# Tuning an antibody against an archaeal FAS1 domain

The target is an archaeal FAS1 domain-containing protein: MENIKMLNIIEVTSKEGGFSTLLKAAKVAGLVDTLSNDGPFTLFAPTDDAFSKIPSETLKELLNEPEKLKKILEFHVVKGKIMTSAAKDMTEPMEVETLNGKKLKLDPFKHLINDEAQFVKPDVEADNGVIHIIDTVLMPS

The starting binder is an antibody Fv, with heavy and light variable domains: VH: QVQLQQSGGGSVKPGGSLKLSCSASGFTFSKYEMSWVRQTPEKRLEWVASMTSKGYTSYPDTVKGRFTISRDTVKNIVYLQMSSLRSEDTAMYYCVRREYPDDYWGQGTTVTVSS VL: DVLLTQTPLSLPVSLGEQASISCRSSQSLYKYFGINVLEWYLQKPGQSPKLLIYKASDRASGVPDRFSGSGSGTDFTLKISRVEAEDLGIYYCFQSLGGRPTFGGGTKLEIK

The predicted pose of the binder on its target:
């Protein structure tokens, strides 16, 4: 008897609902296959409400720039599975390297990611990693 | 060694403006959150501004729209521009480098708002 | 924002006595991460505040073990097992959830 198949990151994100902009952006950026098939990954997934904080003209421009959009989306992805339980032994915020090559700051003491986003719902598991739902789109700088 | 040297305080009438300065040395200035915390005559501590290393600013409602935090990364100075000052803004203002768990505090600068 | 309520406001003690200070938070400081994100500061006369305790119970570097923090969620306590003269000053609890920090109202520790 086999275990029930767990959904990959893309399938879990689609099933959760409220991620239409993120999924569209992942498609435009050419990241769907990577997030579906590779890993394990940690995805910091902005909601549609998070994307609505971006001026609509700016978002339209990003969706027409796949290479820039890919770098922004890769800033939301870390290799490995980082669960909130990792904070138990932390004494200071941690920096982690993203697929973009730039580092994210994880701050469980303020409940902030990169000093800008808060968790909406962390630790949503997928068969190739974990999803942390966040309220703000992370911008590499 | 980390040093935060403050200046720019003084007395001003209600409705006036004042700009506080905090000169930073001994660390990579652009990597740290900088904030301003004030201590009232009643010894209450109140956060009044912060700027993250990414440049995001935050303010409590009591000063939002009246106070602005900024920094000059060439000179390594963080500023607090205060406008529309009220008597309840009278306090000792501290510049703080926030780094969990170890914060560094400046020496304090007194601001007095009185007729 | 998170409201922190400290009691007592003034705490007179004799040297060598135990002191106990309470901090109550309007929101749980123990959420997704399994840690309590509450700090304690001491401001000695003429000085800026200095960190004593973080994560509700961990002593900062150089803080004597007569200082101990406890509590979880919304209710926290700082204890000083044997008060010494250098412990006098104002104690504040502190939190910074969402990058919006607040302080408790302070507790003045003074000699009888």
């Amino acid at each position: 008897m086999e275990n029930i198949k767990m959904l990959n990151i893309i399938e879990v994100t689609s099933k959760e609902g409220g991620f239409s902009t993120l999924l569209k952006a992942a498609k435009v950026a050419g990241l769907v296959d990577t997030l579906s098939n590779d890993g394990p990954f940690t995805l910091f997934a902005p909601t549609d409400d998070a994307f609505s904080k971006i001026p609509s003209e700016t978002l339209k421009e990003l969706l027409n720039e796949p290479e820039k959009l890919k770098k922004i989306l890769e800033f939301h992805v870390v290799k490995g599975k980082i669960m909130t339980s990792a904070a138990k032994d932390m004494t200071e915020p941690m920096e982690v390297e993203t697929l973009n090559g730039k580092k994210l700051k994880l701050d469980p003491f303020k409940h902030l990611i990169n000093d800008e986003a808060q968790f909406v719902k962390p630790d949503v598991e997928a068969d190739n990693g974990v999803i942390h739902i966040i309220d703000t789109v992370l911008m590499p700088s | 060694q980390v040093q935060l040297q403050q200046s720019g305080g003084g007395s001003v009438k209600p409705g006036g403006s004042l700009k506080l300065s905090c000169s930073a040395s001994g660390f990579t200035f652009s990597k740290y959150e900088m904030s301003w915390v004030r201590q009232t005559p009643e010894k209450r501590l109140e956060w009044v501004a912060s700027m993250t290393s990414k440049g995001y600013t935050s303010y409590p409602d009591t000063v939002k729209g009246r106070f602005t935090i900024s920094r000059d990364t060439v000179k390594n100075i963080v500023y607090l521009q205060m406008s529309s000052l009220r008597s309840e803004d009278t306090a000792m203002y501290y510049c703080v480098r926030r780094e969990y768990p170890d914060d560094y505090w400046g020496q304090g600068t007194t601001v007095t708002v009185s007729s | 924002d998170v409201l922190l309520t400290q009691t007592p406001l003034s705490l007179p003690v004799s040297l060598g006595e135990q002191a106990s200070i309470s901090c109550r938070s309007s929101q749980s400081l123990y959420k997704y991460f399994g840690i309590n994100v509450l700090e304690w500061y001491l401001q000695k006369p003429g000085q800026s505040p200095k960190l004593l305790i973080y994560k509700a119970s961990d002593r900062a570097s150089g803080v004597p073990d007569r200082f101990s923090g406890s509590g979880s969620g919304t209710d926290f306590t700082l204890k000083i097992s044997r008060v010494e003269a250098e412990d006098l000053g104002i104690y504040y609890c502190f939190q910074s959830l969402g990058g919006r920090p607040t302080f408790g109202g302070g507790t003045k520790l003074e000699i009888k």

Residues marked heavy or light belong to the antibody, and all others to the target. Numbering runs sequentially along each chain. Every structure and binding change here is a computational prediction, unconfirmed by measurement.

The site centers on a target loop bearing Phe109 and Lys110, followed by His111, Leu112, Asn114 and Asp115. Initially, the light chain covers Phe109, His111 and the helix around Ala87, while the heavy chain approaches Lys110 and Asp115. Each design is made from the incumbent, the best so far, and compared with it.

## 1. Heavy 98

Which direction does binding move with heavy arginine 98 to tyrosine? Upward, the prediction says. This CDR-H3 arginine holds a positive charge near the equally positive Lys110. Tyrosine rests against the lysine instead, probably replacing repulsion with useful packing. This design becomes the incumbent.

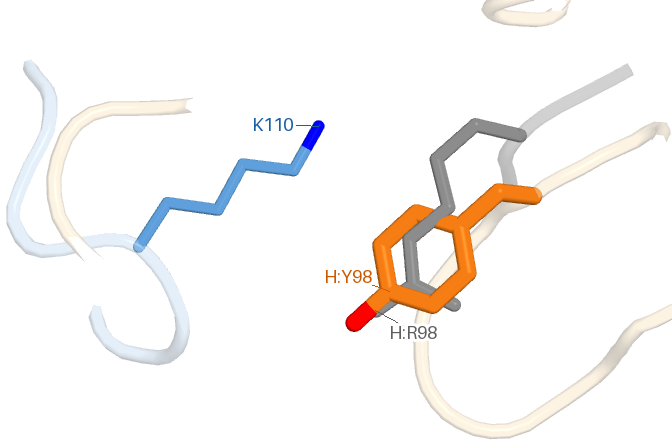
Heavy arginine 98 to tyrosine beside Lys110, with the old side chain gray, the new one orange and target residues blue. Each close-up shows one of several predicted models, with close polar atoms joined by dashes; the discussion ignores those that don't recur across predictions.

## 2. Heavy 100 and 103, light 96

Should we worry about combining heavy tyrosine 100 to phenylalanine, heavy aspartate 103 to tyrosine and light serine 96 to glutamate? No, they are predicted to enhance binding. In CDR-H3, heavy Phe100 keeps the tyrosine's contact with Phe109 and adds Thr91, Glu92 and Pro93, while heavy 103 makes no lasting contact either way. In CDR-L3, light Glu96 lies against Lys110, which serine only grazes, bringing a complementary charge. Credit cannot be divided, and all three mutations carry forward.

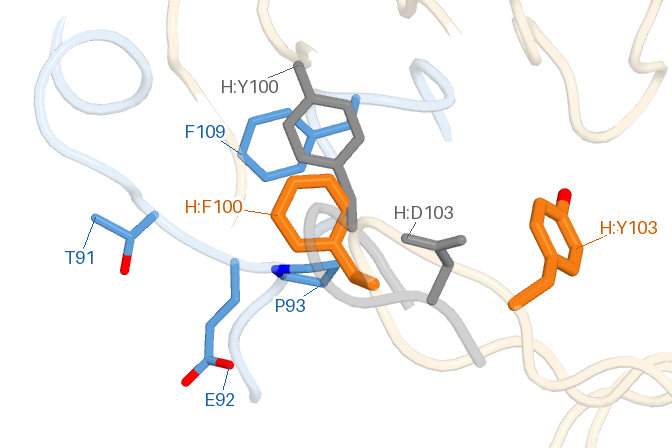
Heavy tyrosine 100 to phenylalanine and aspartate 103 to tyrosine, with Thr91, Glu92, Pro93 and Phe109.

## 3. Heavy 33

Does heavy glutamate 33 to tryptophan make the binder less sticky? No, it is predicted to become stickier. This CDR-H1 position gives up a salt bridge to Lys110, but the broad ring spans Lys110, Leu112 and Asp115 and hydrogen-bonds to the aspartate. Heavy Ser53 also gains a bond to Asp115, though heavy Phe100 leaves Glu92 and Pro93. The wider coverage apparently outweighs the losses, and tryptophan stays.

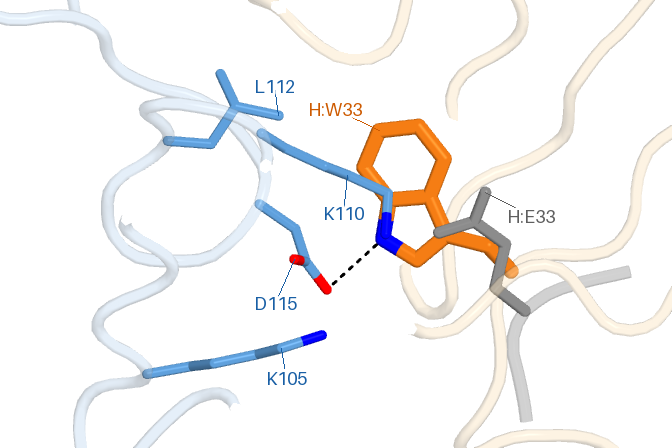
Heavy glutamate 33 to tryptophan, with Lys105, Lys110, Leu112 and Asp115.

## 4. Light 99

Where does binding go with light glycine 99 to lysine? Sharply downward, as modelled. The CDR-L3 glycine hardly meets Lys110 and Leu112, whereas lysine reaches Glu116 and bonds to its backbone. However, heavy Trp33 loses its hydrogen bond to Asp115, and heavy Glu99 its salt bridge to Lys105. Accommodating the long side chain may disturb the wider fit. The incumbent stands.

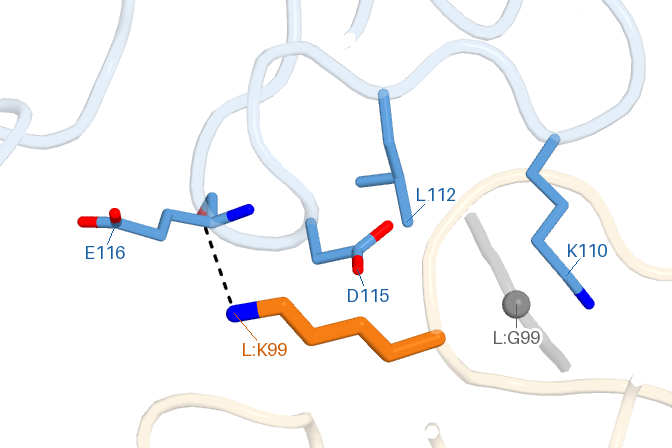
Light glycine 99 to lysine, with Lys110, Leu112, Asp115 and Glu116.

## 5. Light 32 and 97

Might light tyrosine 32 to threonine, together with light leucine 97 to asparagine, wreck binding? No, the prediction improves. In CDR-L1, light Thr32 still touches Phe119 and Pro122, but trades a backbone hydrogen bond with Thr84 for bonds to His111. In CDR-L3, light Asn97 exchanges leucine's contact with His111 for a hydrogen bond to Gln118. Heavy Lys54 also gains bonds to Asn114. Small polar groups seem to suit this patch, though neither mutation is tested alone. Both join the incumbent.

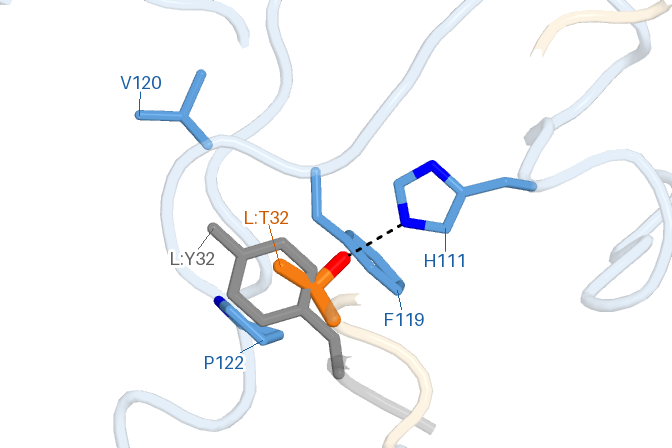
Light tyrosine 32 to threonine, with His111, Phe119, Val120 and Pro122.

## 6. Light 31

Is the binder less sticky with light lysine 31 to leucine? No, it is predicted to be about equally sticky. Either side chain leans on His111 from CDR-L1, suggesting that the contact needs hydrocarbon more than charge. The incumbent keeps lysine.

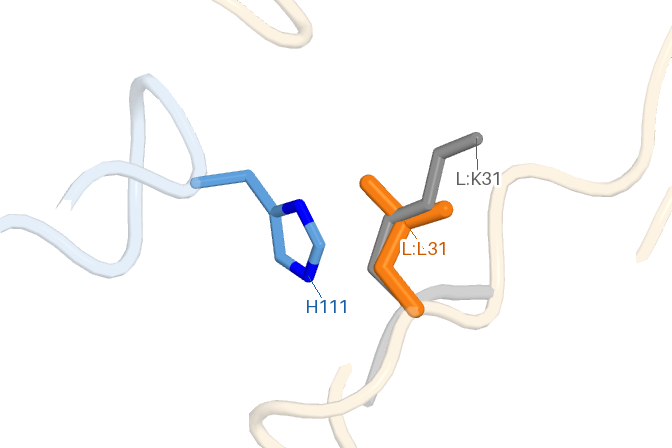
Light lysine 31 to leucine beside His111.

## 7. Heavy 100, light 96 and 99

Which way does binding move with heavy phenylalanine 100 to tyrosine, light glutamate 96 to serine and light glycine 99 to arginine? Steeply down, by prediction. Heavy Tyr100 keeps Phe109 but loses Thr91. Light Ser96 bonds to the Phe109 backbone but forfeits the salt bridge that glutamate now makes with Lys110. Light Arg99 reaches the Asp115 backbone, while heavy Lys54 lets go of Asn114. Both the lost charge pair and the added bulk are plausible causes. None of these mutations is kept.

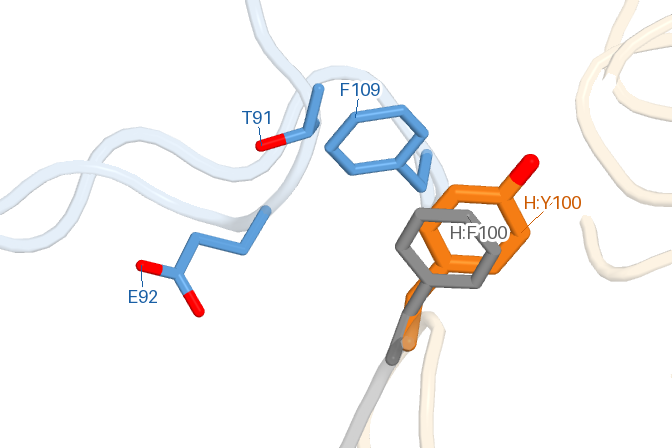
Heavy phenylalanine 100 to tyrosine, with Thr91, Glu92 and Phe109.

## 8. Light 96

Is light glutamate 96 to tyrosine cause for concern? Yes, binding is predicted to worsen greatly. Tyrosine still touches Lys110, but the salt bridge and the Phe109 contact disappear, and heavy Tyr98 no longer rests against the lysine. This position appears to need negative charge more than a ring, so glutamate remains.

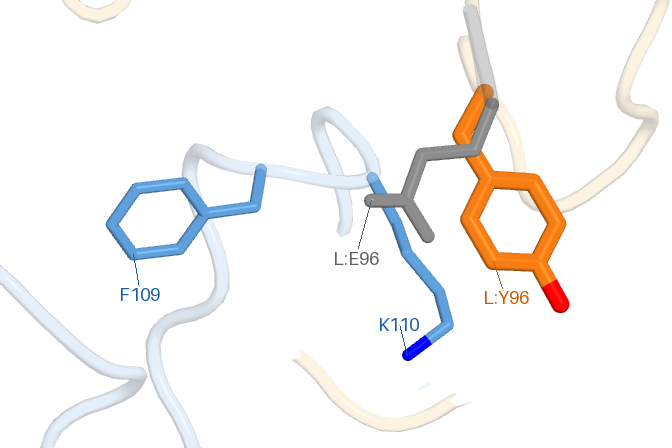
Light glutamate 96 to tyrosine, with Phe109 and Lys110.

## 9. Heavy 100, light 33 and 55

Do heavy phenylalanine 100 to proline, light phenylalanine 33 to isoleucine and light lysine 55 to arginine reduce stickiness? Yes, the computed grip weakens. Heavy Pro100 swaps Thr91 for Pro93. In CDR-L1, light Ile33 gains Thr84 but loses Ala87 and Asp107, and neighboring light Thr32 releases His111. In CDR-L2, light Arg55 keeps backbone bonds to Lys88 and Met90 but drops Ala87 and Phe109. The earlier side chains probably fit better, though blame cannot be assigned. The incumbent holds.

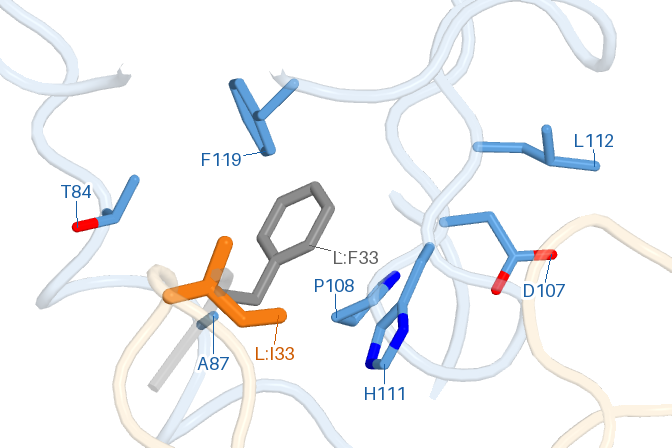
Light phenylalanine 33 to isoleucine, with Thr84, Ala87, Asp107, Pro108, His111 and Phe119.

## 10. Heavy 101, light 54 and 98

What direction does binding take with heavy proline 101 to aspartate, light tyrosine 54 to arginine and light glycine 98 to aspartate? The prediction falls a long way, and yields no dependable arrangement of the complex. In the incumbent, heavy Pro101 touches Glu92, the framework residue light Tyr54 skims Met90, Thr91 and Phe109, and light Gly98 bonds backbone to backbone with Lys110. Aspartate near Glu92 could be repelled, but no new contacts are available to support that guess. All three mutations are dropped.

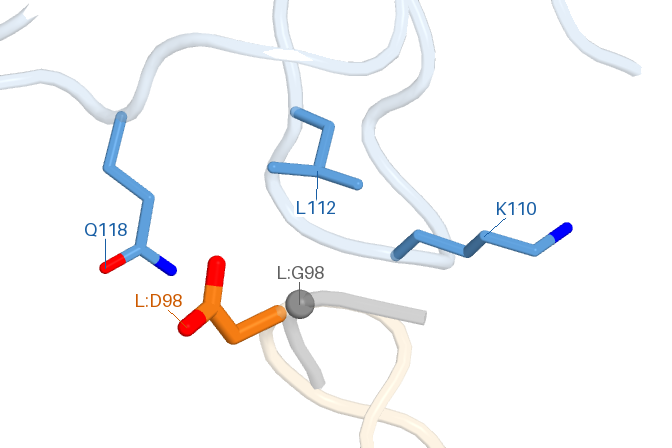
Light glycine 98 to aspartate, with Lys110, Leu112 and Gln118.

## 11. Heavy 33

Should we worry about heavy tryptophan 33 to tyrosine? Yes, binding is expected to decline. Tyrosine still meets Lys110 and Asp115, but misses Leu112 and the hydrogen bond to Asp115. Tryptophan's larger ring system seems to span this patch better, and it stays.

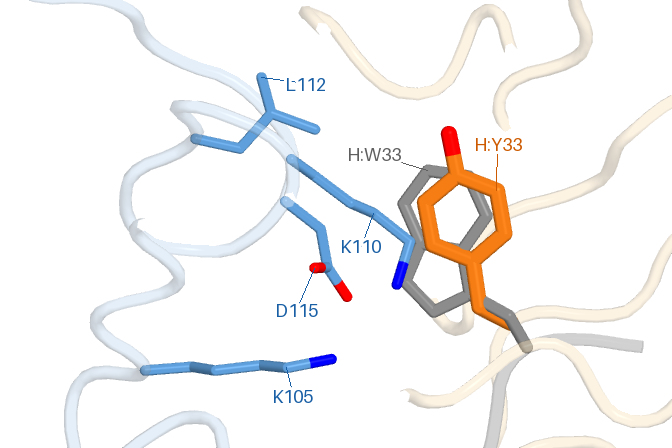
Heavy tryptophan 33 to tyrosine, with Lys105, Lys110, Leu112 and Asp115.

## 12. Heavy 99 and light 99

Does the binder lose stickiness with heavy glutamate 99 to histidine and light glycine 99 to glutamate? Yes, a great deal by prediction, and its placement becomes uncertain. Heavy Glu99 in CDR-H3 forms salt bridges with Lys105 and Lys110, despite the nearby acids Asp107 and Asp115. Histidine cannot supply that negative charge, and light 99 again acquires a side chain. Either could be responsible, and the incumbent is unchanged.

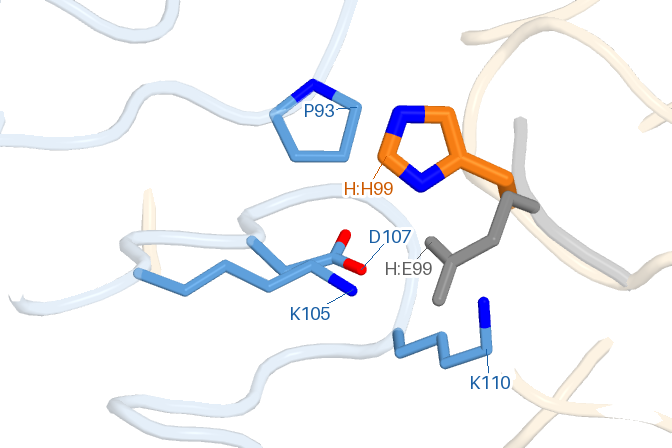
Heavy glutamate 99 to histidine, laid onto the incumbent's pose, with Pro93, Lys105, Asp107 and Lys110.

## 13. Heavy 54

Which way does heavy lysine 54 to methionine send binding? Far downward in the prediction, leaving no trustworthy model of the complex. From CDR-H2, lysine hydrogen-bonds to both the side chain and backbone of Asn114. Methionine has similar length but lacks the charged amino group, which probably matters here. Lysine is retained.

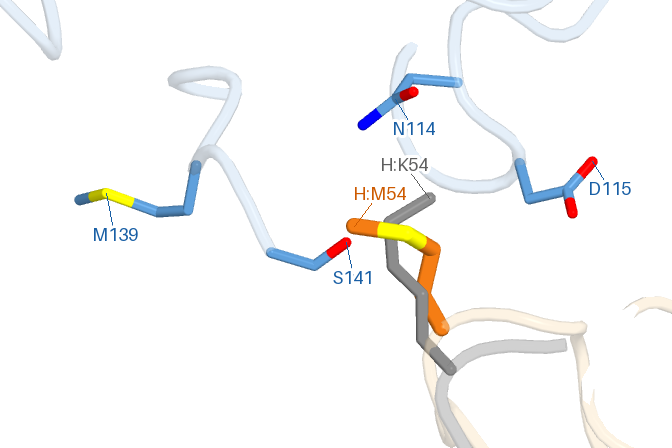
Heavy lysine 54 to methionine, with Asn114, Asp115, Met139 and Ser141.

## 14. Light 54, 97 and 98

Could light tyrosine 54 to arginine, asparagine 97 to proline and glycine 98 to tyrosine harm binding? Yes, it is predicted to weaken. Light Arg54 finds no consistent partner, and light Pro97 loses the hydrogen bond to Gln118. Light Tyr98 preserves the backbone bond to Lys110 and adds contact with His111 and Gln118, but heavy Lys54 loses its bonds to Asn114. The extra packing apparently fails to repay these losses, so the incumbent stays.

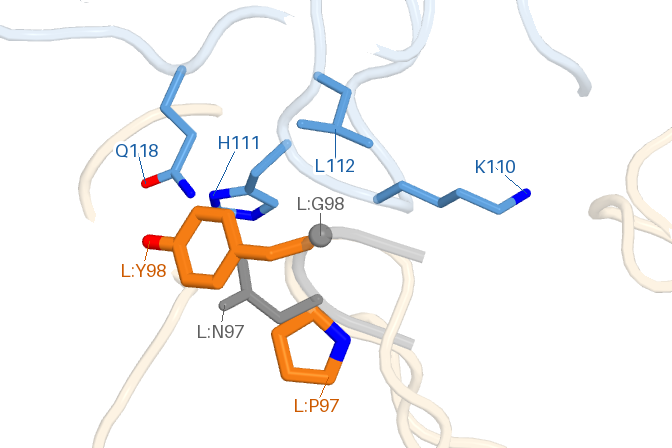
Light glycine 98 to tyrosine and asparagine 97 to proline, with Lys110, His111, Leu112 and Gln118.

## 15. Heavy 33

Is the binder less sticky with heavy tryptophan 33 to glutamate? Yes, according to the prediction. The original salt bridge to Lys110 returns, but the acid sits near the like-charged Asp115, and the ring's packing and hydrogen bond vanish. That trade seems unfavorable, in agreement with design 3, and tryptophan is kept.

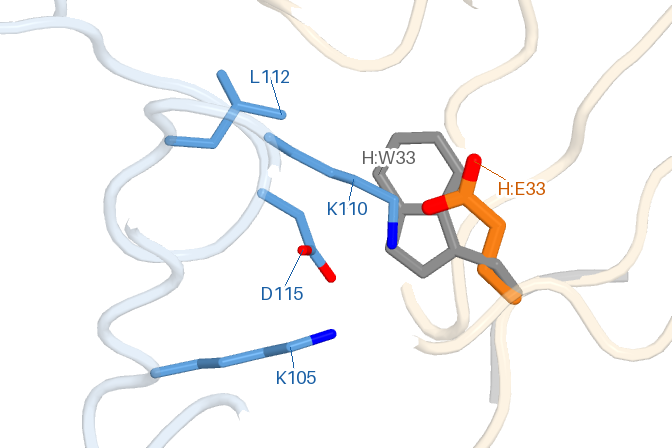
Heavy tryptophan 33 to glutamate, with Lys105, Lys110, Leu112 and Asp115.

## What this target wants

The overall best is design 5, predicted with a confident interface and far better binding than the start: VH: QVQLQQSGGGSVKPGGSLKLSCSASGFTFSKYWMSWVRQTPEKRLEWVASMTSKGYTSYPDTVKGRFTISRDTVKNIVYLQMSSLRSEDTAMYYCVRYEFPDYYWGQGTTVTVSS VL: DVLLTQTPLSLPVSLGEQASISCRSSQSLYKTFGINVLEWYLQKPGQSPKLLIYKASDRASGVPDRFSGSGSGTDFTLKISRVEAEDLGIYYCFQENGGRPTFGGGTKLEIK

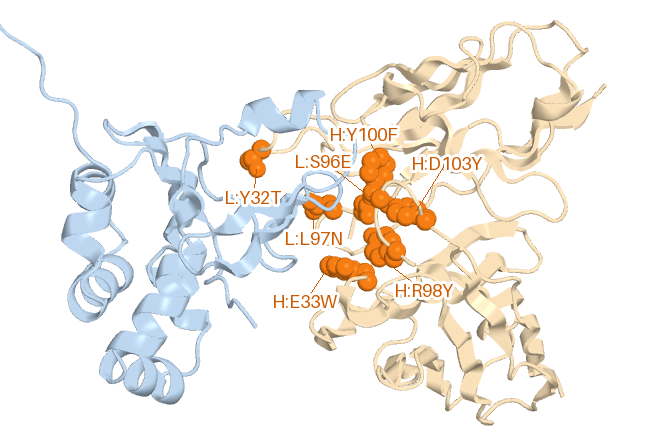
The whole final complex, with the target pale blue, the binder pale orange and side chains that differ from the start as orange spheres.

The predictions favor surrounding Lys110 with both packing and complementary charge: tryptophan at heavy 33, tyrosine at heavy 98, and glutamate at light 96 and probably heavy 99. Heavy Trp33 also covers Leu112 and bonds to Asp115, while heavy Lys54 supplies hydrogen bonds to Asn114.

With less certainty, because these positions change only in combinations, they favor phenylalanine at heavy 100 against Phe109 and at light 33 against Pro108, His111 and Phe119. The same caution applies to light Lys55 along the backbone near Lys88, and to small polar residues at light 32 and 97 for His111 and Gln118. Light 31 accepts lysine or leucine.

The predictions disfavor arginine at heavy 98, tyrosine or glutamate at heavy 33, methionine at heavy 54, tyrosine at light 96, and long charged replacements for light Gly99. A new contact is not enough if the bonds around it are lost.